Interviewer: The starting design is a 69-residue minibinder: MLSKKEARNIFRYAFQFFFANAPEYGIEDPEEFKQDFWDLFLKFLEENPDLSKEEIFERFRELIFEALR

Its target is an ABM domain-containing protein: MEITKSSTILFRNTMRITNGHLDGFRRAIAQAVAFAQEHGPQLMVEVFIDEERMLAHSFQLYRDSDAIRAHWRLSDPYIREVMEHCTVQHFEIFGAPDHDIVAALKTPDGESFPFVVSPRLAGFNRLGTPGSGESHS

The predicted pose of the binder on its target:
């Protein structure tokens, strides 16, 4: 079996910043990113902002589904602080997370927030430990 | 007064935290609790219409874990 298959999972979270909350949002994001850098399981966290449209995009790369579970355990106070200043518009998942991760993101009323799960086609990265990318010798 | 979208987001994050911690409580299938927690959440919102978004999140989290005792 080839060794280039990766279990990495990428989350994209698109957030609408509440009017008048730009400074609070910036501070909350800075604190959340600093916590994730020091203690979080993510291989990458990048947050980009479009101030004209009051939108922000968070990209978070995980080694596997267990890293996602760890993030959900560890980051609760920081997630709550960010939520004070924005509303999630939609959420995108790239890769093949465990199916219970995807299920956990749904509400029982038959409506889920807008999100797409897109399986991996090809790729690599050089961000993390050797062999965490999409290719492996 | 939460919008429907905001309410779903709060529930989702509270359930994600429960889901991630479920093994510490001996729970093998946290998904089986979801409907009961959703019903509890809707009742909680109905009884507490004036709470802020942050207060709802905090107190609903507590309510979930108290229900497990």
């Amino acid at each position: 079996m080839e060794i280039t298959k990766s279990s990495t999972i990428l989350f994209r979270n698109t957030m609408r910043i509440t009017n008048g909350h730009l400074d609070g949002f910036r501070r909350a994001i800075a604190q959340a990113v600093a916590f994730a850098q020091e203690h979080g399981p993510q291989l990458m966290v990048e947050v980009f902002i479009d101030e004209e449209r009051m939108l922000a995009h968070s990209f978070q790369l995980y080694r596997d589904s267990d890293a996602i579970r760890a993030h959900w355990r560890l980051s609760d106070p920081y997630i709550r602080e960010v939520m004070e200043h924005c509303t999630v518009q939609h959420f995108e998942i790239f890769g093949a997370p465990d199916h219970d991760i995807v299920a956990a993101l749904k509400t029982p009323d038959g409506e889920s927030f807008p999100f797409v799960v897109s399986p991996r086609l090809a790729g690599f990265n050089r961000l993390g430990t050797p062999g965490s990318g999409e290719s492996h010798s | 007064m939460l919008s429907k979208k905001e309410a779903r987001n709060i529930f989702r994050y509270a359930f994600q935290f429960f889901f991630a911690n479920a093994p510490e409580y001996g729970i093998e299938d946290p998904e089986e609790f979801k409907q009961d927690f959703w019903d509890l959440f809707l009742k909680f919102l109905e009884e507490n219409p004036d709470l802020s978004k942050e207060e709802i999140f905090e107190r609903f989290r507590e309510l979930i874990f108290e229900a497990l005792r």

How do they sit together?

Designer: The structures and outcomes here are all computed, with binding judged from models of the complex and never measured. The binder's first helix supplies much of the interface, laying Y13, Q16, F17 and F19 across a surface that includes target W72, R73, M83 and A104. From the second helix, K34 and W38 meet the target loop around P108. The third helix lies beside a charged stretch running from target D76 to E84.

Interviewer: What does the binder change E31→D do?

Designer: Predicted affinity is lower. Binder E31, in the second helix, grazes target A103 and A104, while the shorter aspartate reaches only A103. Binder W38 also loses target T107. Since the charge is unchanged, side-chain length may matter here.

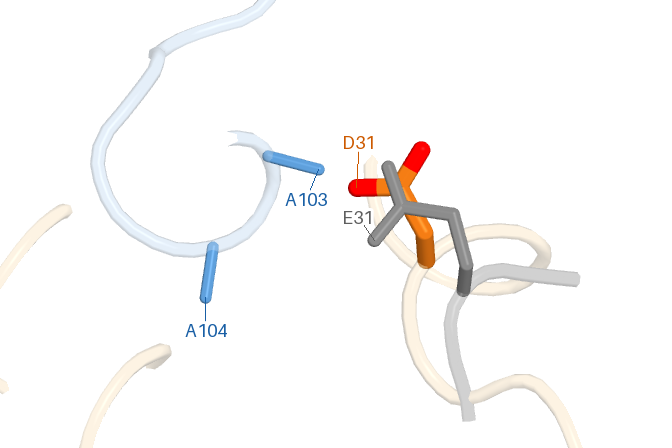
E31→D beside target A103 and A104, with the old side chain gray, the new one orange and target residues blue. Only one of the repeated predictions is pictured each time, with dashes for its possible hydrogen bonds; a bond that most other predictions lack is treated as absent in the text.

Interviewer: What about I10→Y/A20→E/K34→W?

Designer: That is a far poorer predicted binder, with no reliable placement on the target. Originally, binder I10 touches target M83, binder A20 rests against target W72 and R73, and binder K34 hydrogen-bonds to the target backbone at A103 and K106. Every replacement is bulkier, so crowding is plausible, but no single change can be blamed.

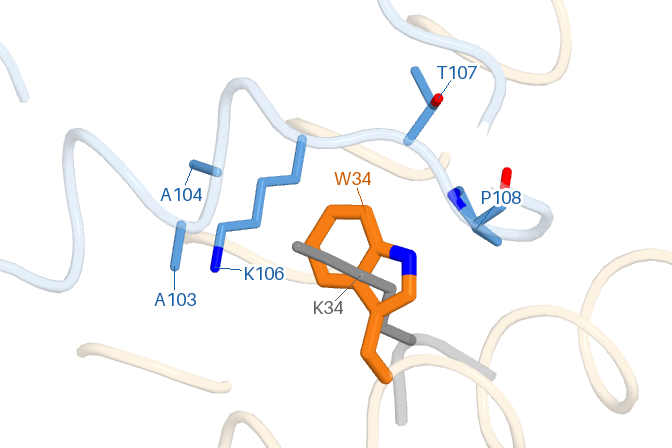
K34→W with target A103, A104, K106, T107 and P108.

Interviewer: And N21→F/R61→E/F65→R?

Designer: Predicted affinity is about the same, so the starting design stays. Binder position 21 keeps touching target R73, and position 65 has no lasting contact either way. Binder R61 forms a salt bridge with target D76 but sits near the like charge of target R80. Glutamate reverses that arrangement, perhaps an even trade. Binder Q16 also gains a hydrogen bond to target W72.

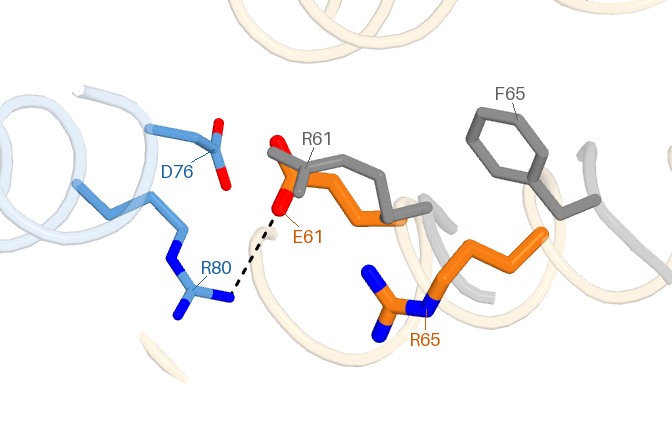
R61→E/F65→R with target D76 and R80.

Interviewer: How does I10→M fare?

Designer: It is predicted to be tolerated, without a gain. Methionine gives up isoleucine's contact with target M83. Elsewhere, binder N9 picks up target F113 and binder W38 loses target T107. The contact from position 10 appears dispensable.

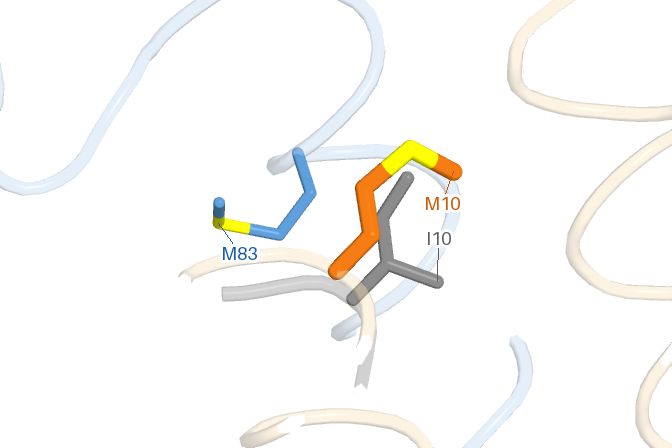
I10→M with target M83.

Interviewer: What happens with K34→H?

Designer: Predicted affinity is much lower. Histidine keeps the hydrogen bond to the backbone of target K106 and lies against T107 and P108, but loses the bond to A103. Binder K53 also loses its backbone bond to target M83. Lysine's long, flexible chain and charged tip probably reach backbone oxygens that a short, rigid ring cannot.

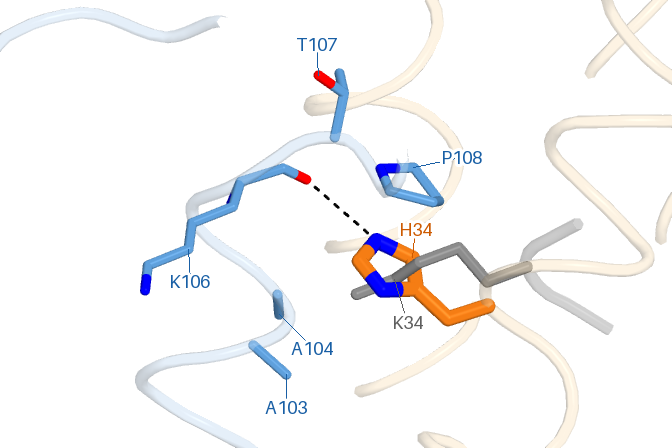
K34→H with target A103, A104 and K106 through P108.

Interviewer: How about R8→Y/F19→W/E31→Y?

Designer: The set is predicted to be severely damaging, and the binder's position becomes uncertain. Beforehand, binder R8 pairs with target D109, binder F19 nestles among target W72, D100, I101 and A104, and binder E31 skims target A103 and A104. Losing the charge or adding larger rings could each be responsible.

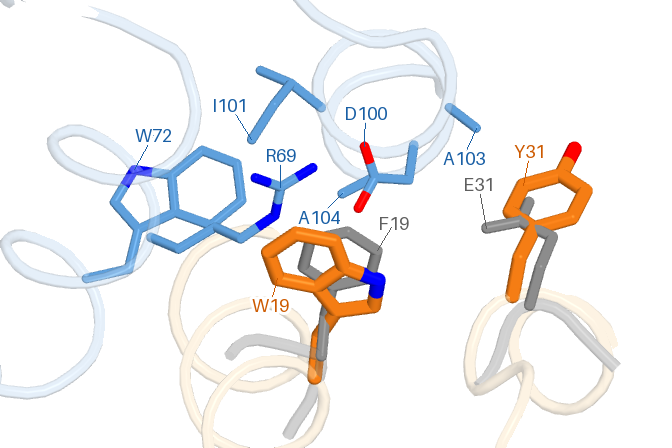
F19→W/E31→Y with target R69, W72, D100, I101, A103 and A104.

Interviewer: What does F15→W do?

Designer: Predicted affinity hardly moves. Either ring at this first-helix position rests on target A104, and binder Y13 gains a contact with target V88. There seems to be room for tryptophan but little reward for it.

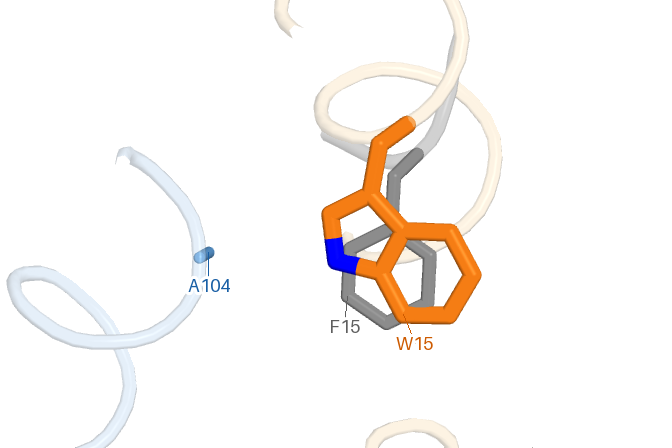
F15→W with target A104.

Interviewer: And K5→E/Q16→F/K53→I?

Designer: This design is a poorer predicted binder. Binder position 5 moves from target T87 and Q89 to F113, while phenylalanine at 16 keeps target W72 and L105 and adds A104. Isoleucine at 53 still touches target E84, but its hydrocarbon side chain cannot make lysine's hydrogen bonds to the backbone of target M83 and C86. That loss may contribute, though it is not isolated.

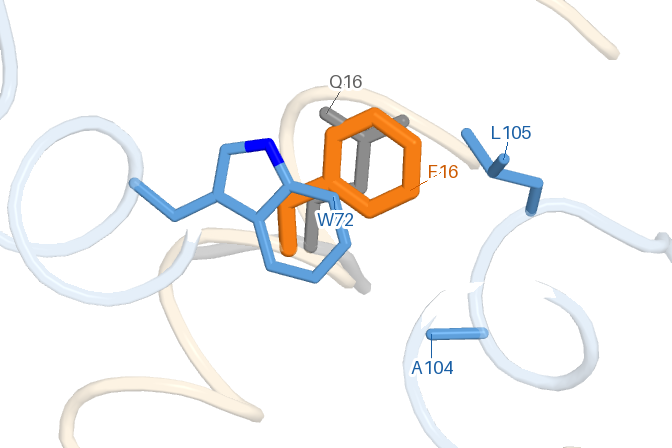
Q16→F with target W72, A104 and L105.

Interviewer: What comes of F11→I/R12→Y/E58→D?

Designer: Predicted affinity is far lower, and no trustworthy arrangement of the complex emerges. In the starting design, binder F11 meets target P108, binder R12 lies along target L105 and F113, and binder E58 forms a salt bridge with target R80. With the new contacts unknown, the cause remains open.

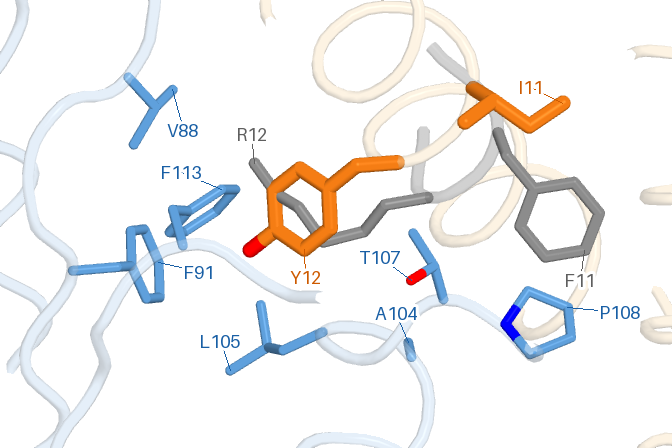
F11→I/R12→Y with target residues including L105, P108 and F113.

Interviewer: What about R8→K?

Designer: The swap is predicted to be tolerated but brings no advantage. Lysine preserves the salt bridge with target D109 and the contact with T107, and hydrogen-bonds to the backbone of target E111. Either positive side chain seems to suit this acidic loop.

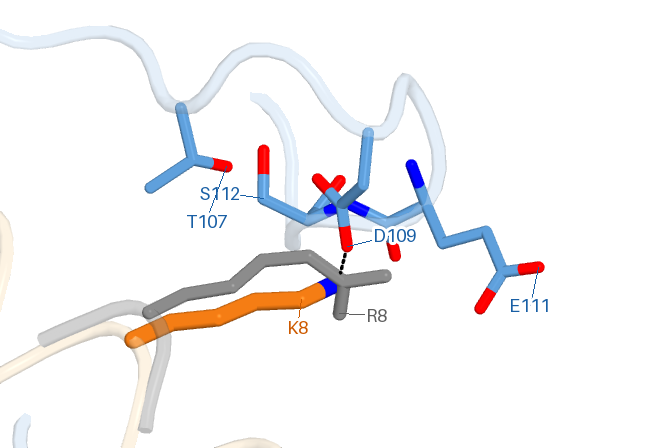
R8→K with target T107, D109, E111 and S112.

Interviewer: And K5→Q/R8→H/A20→K?

Designer: It is a much poorer predicted binder that cannot be placed with confidence. Binder K5 originally meets target T87 and Q89. Histidine at 8, being mostly neutral, may forfeit the salt bridge with target D109, and lysine at 20 would put bulk and positive charge beside target R73. These possibilities cannot be separated.

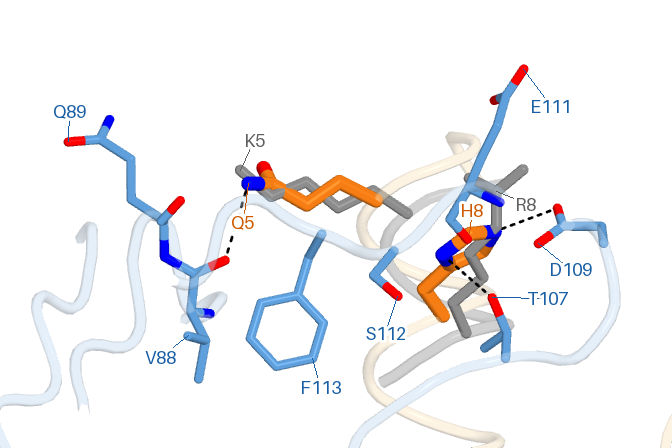
K5→Q/R8→H with target residues including Q89, T107, D109 and E111.

Interviewer: What happens with A20→G?

Designer: Predicted affinity is much higher, and this becomes the best design so far. Alanine sits against target W72 and R73, whereas glycine only brushes them and R69. Binder Q16 gains a hydrogen bond to target W72, binder F17 exchanges target D76 for L74 and S75, and binder F19 lets go of target I101. Glycine usually costs a helix some stability, but removing the methyl group may let its neighbours settle better against the target. Further changes are made with G20 in place.

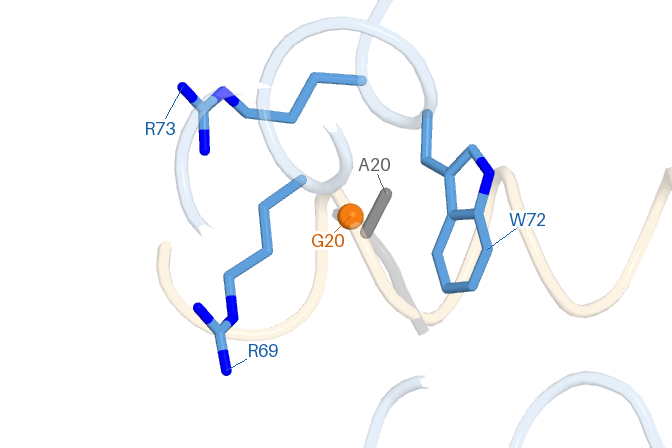
A20→G with target R69, W72 and R73.

Interviewer: How does K5→A fare on that design?

Designer: Predicted affinity is essentially unchanged, and K5 stays. Alanine loses lysine's contact with target T87, suggesting that this contact near the start of the first helix contributes little.

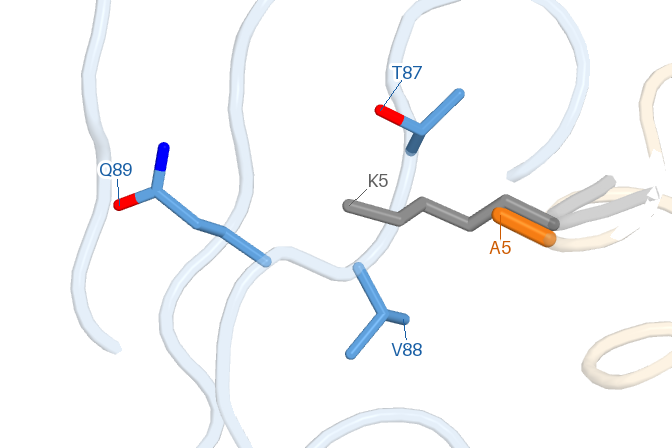
K5→A with target T87, V88 and Q89.

Interviewer: What does K34→H do alongside G20?

Designer: It is again predicted to be very damaging. Histidine retains the backbone bond to target K106 and misses A103, while binder Q16 loses its hydrogen bond to target W72. The same result in both backgrounds supports the idea that lysine's reach matters.

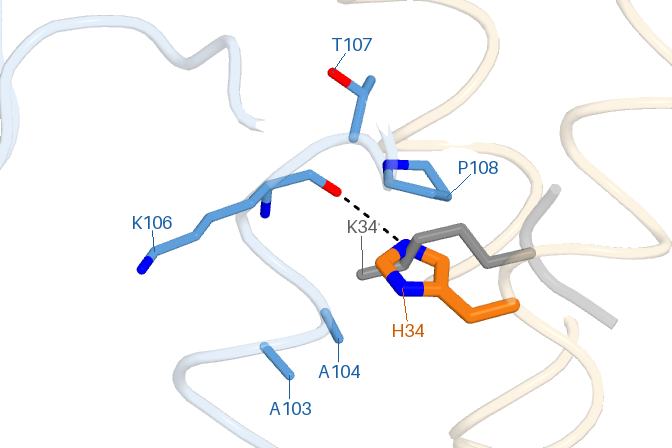
K34→H shown with target A103, A104, K106, T107 and P108.

Interviewer: And F19→Q?

Designer: Predicted affinity is far lower. Phenylalanine spans target W72, D100 and A104, but glutamine keeps only A104. Binder F15 also loses target A104, and binder F17 loses target R73 and L74. The broad, nonpolar ring probably seats this part of the helix in a way that a polar amide cannot.

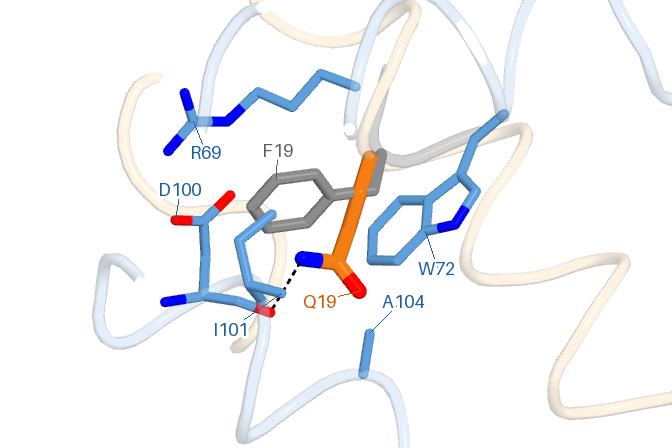
F19→Q with target R69, W72, D100, I101 and A104.

Interviewer: What about R8→V/I10→V/Y13→R?

Designer: That gives a far poorer predicted binder. Valine at 8 loses the salt bridge with target D109, and valine at 10 loses a faint contact with target M83. Binder Y13 covers the hydrophobic target residues I79 and M83, whereas arginine lies against the like charge of target R80. A new salt bridge from binder K4 to target E111 apparently cannot compensate, though each change's share is unknown.

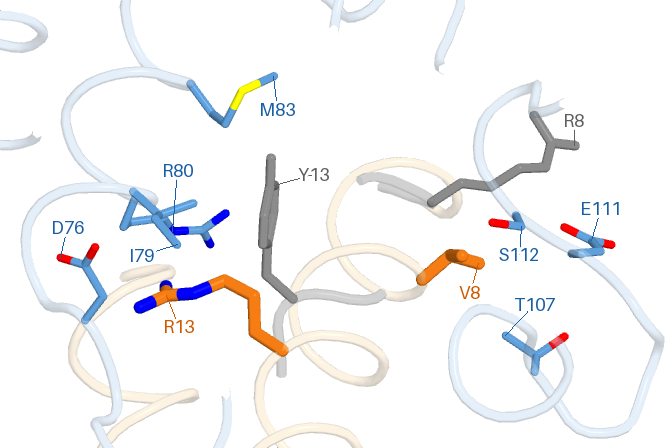
R8→V/Y13→R with target residues including I79, R80, M83, T107 and E111.

Interviewer: How does E31→M turn out?

Designer: Predicted affinity is much lower. Methionine keeps glutamate's contact with target A103 and adds A104, so the local contacts do not explain the drop. Farther away, binder F17 leaves target R73, L74 and S75 for D76, which may reflect a shift in how the binder sits. With aspartate also unfavorable, glutamate's length and charge may both count.

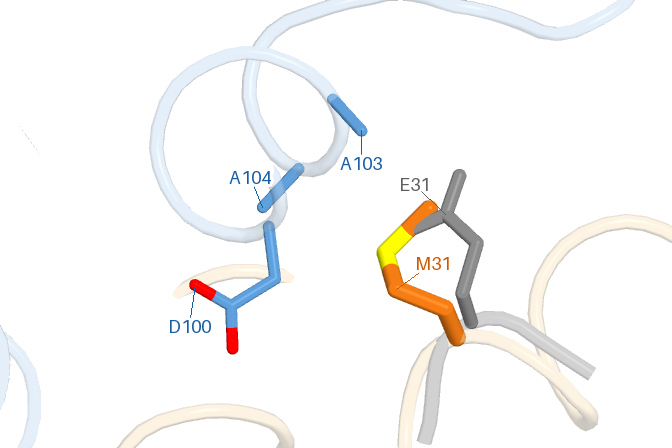
E31→M with target D100, A103 and A104.

Interviewer: And Q16→Y?

Designer: It is predicted to be strongly damaging. Tyrosine touches target W72 and L105 but lacks glutamine's hydrogen bond to W72. Binder F17 loses target R73, and binder N21 loses its hydrogen bond to that residue's backbone. The larger ring may disturb a close fit.

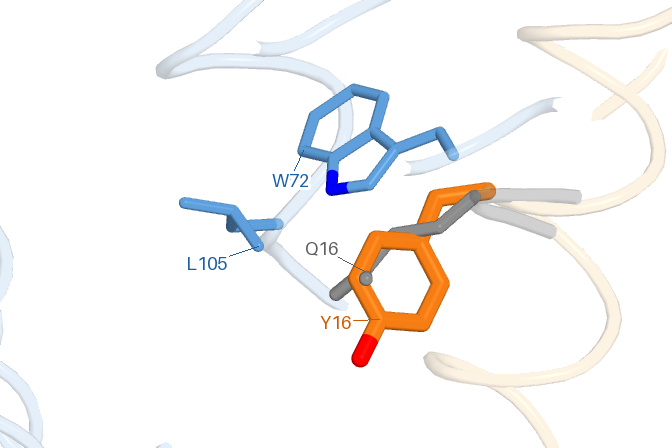
Q16→Y with target W72 and L105.

Interviewer: What does N9→D/E54→K/R61→Q do?

Designer: The combination is predicted to be advantageous and becomes the best design so far. Aspartate at 9 keeps asparagine's contact with target V88 and adds a hydrogen bond to its backbone. Lysine at 54 removes a negative charge beside target E84 and forms a salt bridge with target E81. Glutamine at 61 gives up arginine's hydrogen bond to target S75, but bonds to target R80, where like charges previously met. Better charge matching is a reasonable inference, but the credit belongs to the set.

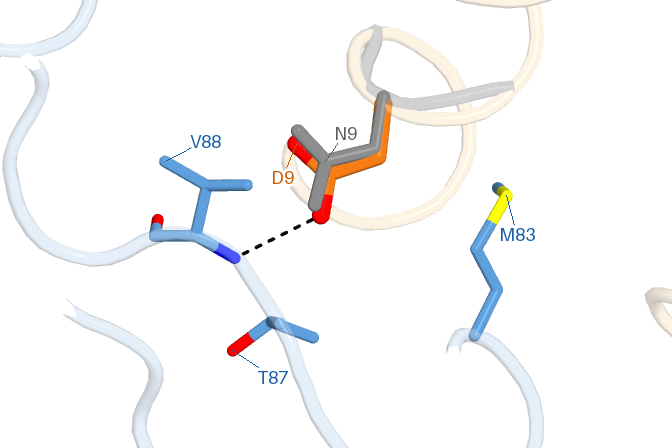
N9→D with target M83, T87 and V88.

Interviewer: Which design is best overall?

Designer: The one carrying N9→D/A20→G/E54→K/R61→Q, a far better predicted binder than the start, with a confidently modelled interface: MLSKKEARDIFRYAFQFFFGNAPEYGIEDPEEFKQDFWDLFLKFLEENPDLSKKEIFERFQELIFEALR

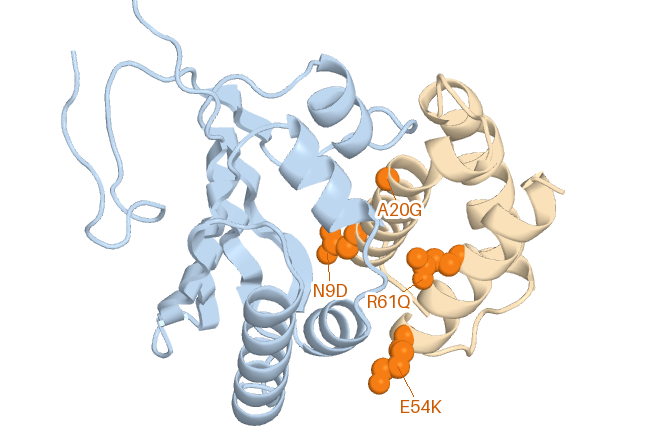
The whole final complex, with the target pale blue, the binder pale orange and side chains that differ from the start as orange spheres.

Interviewer: So what does this target want from a binder?

Designer: The predictions favor a close fit around target W72, with glycine at binder position 20, phenylalanine at 19 and a hydrogen-bonding glutamine at 16. In the second helix, they favor lysine at 34, reaching the backbone of target A103 and K106, and glutamate at 31. Single changes support each of these choices.

The evidence elsewhere comes mostly from combined changes and is less certain. It points to a positive side chain at binder position 8 for target D109, tyrosine at 13 over target I79 and M83, and hydrogen bonds to the target backbone from D9 and K53. It also favors lysine at 54 near target E81 and E84, and a neutral, polar glutamine at 61 beside target R80.

Binder positions 5, 10 and 15 show some latitude. The predictions argue against histidine at 34, glutamine at 19, aromatic rings at 16, aspartate or methionine at 31, and probably large, charged residues at 20. Here, a side chain that touches more of the target can still lower predicted affinity, so its neighbours' contacts deserve as much attention as its own.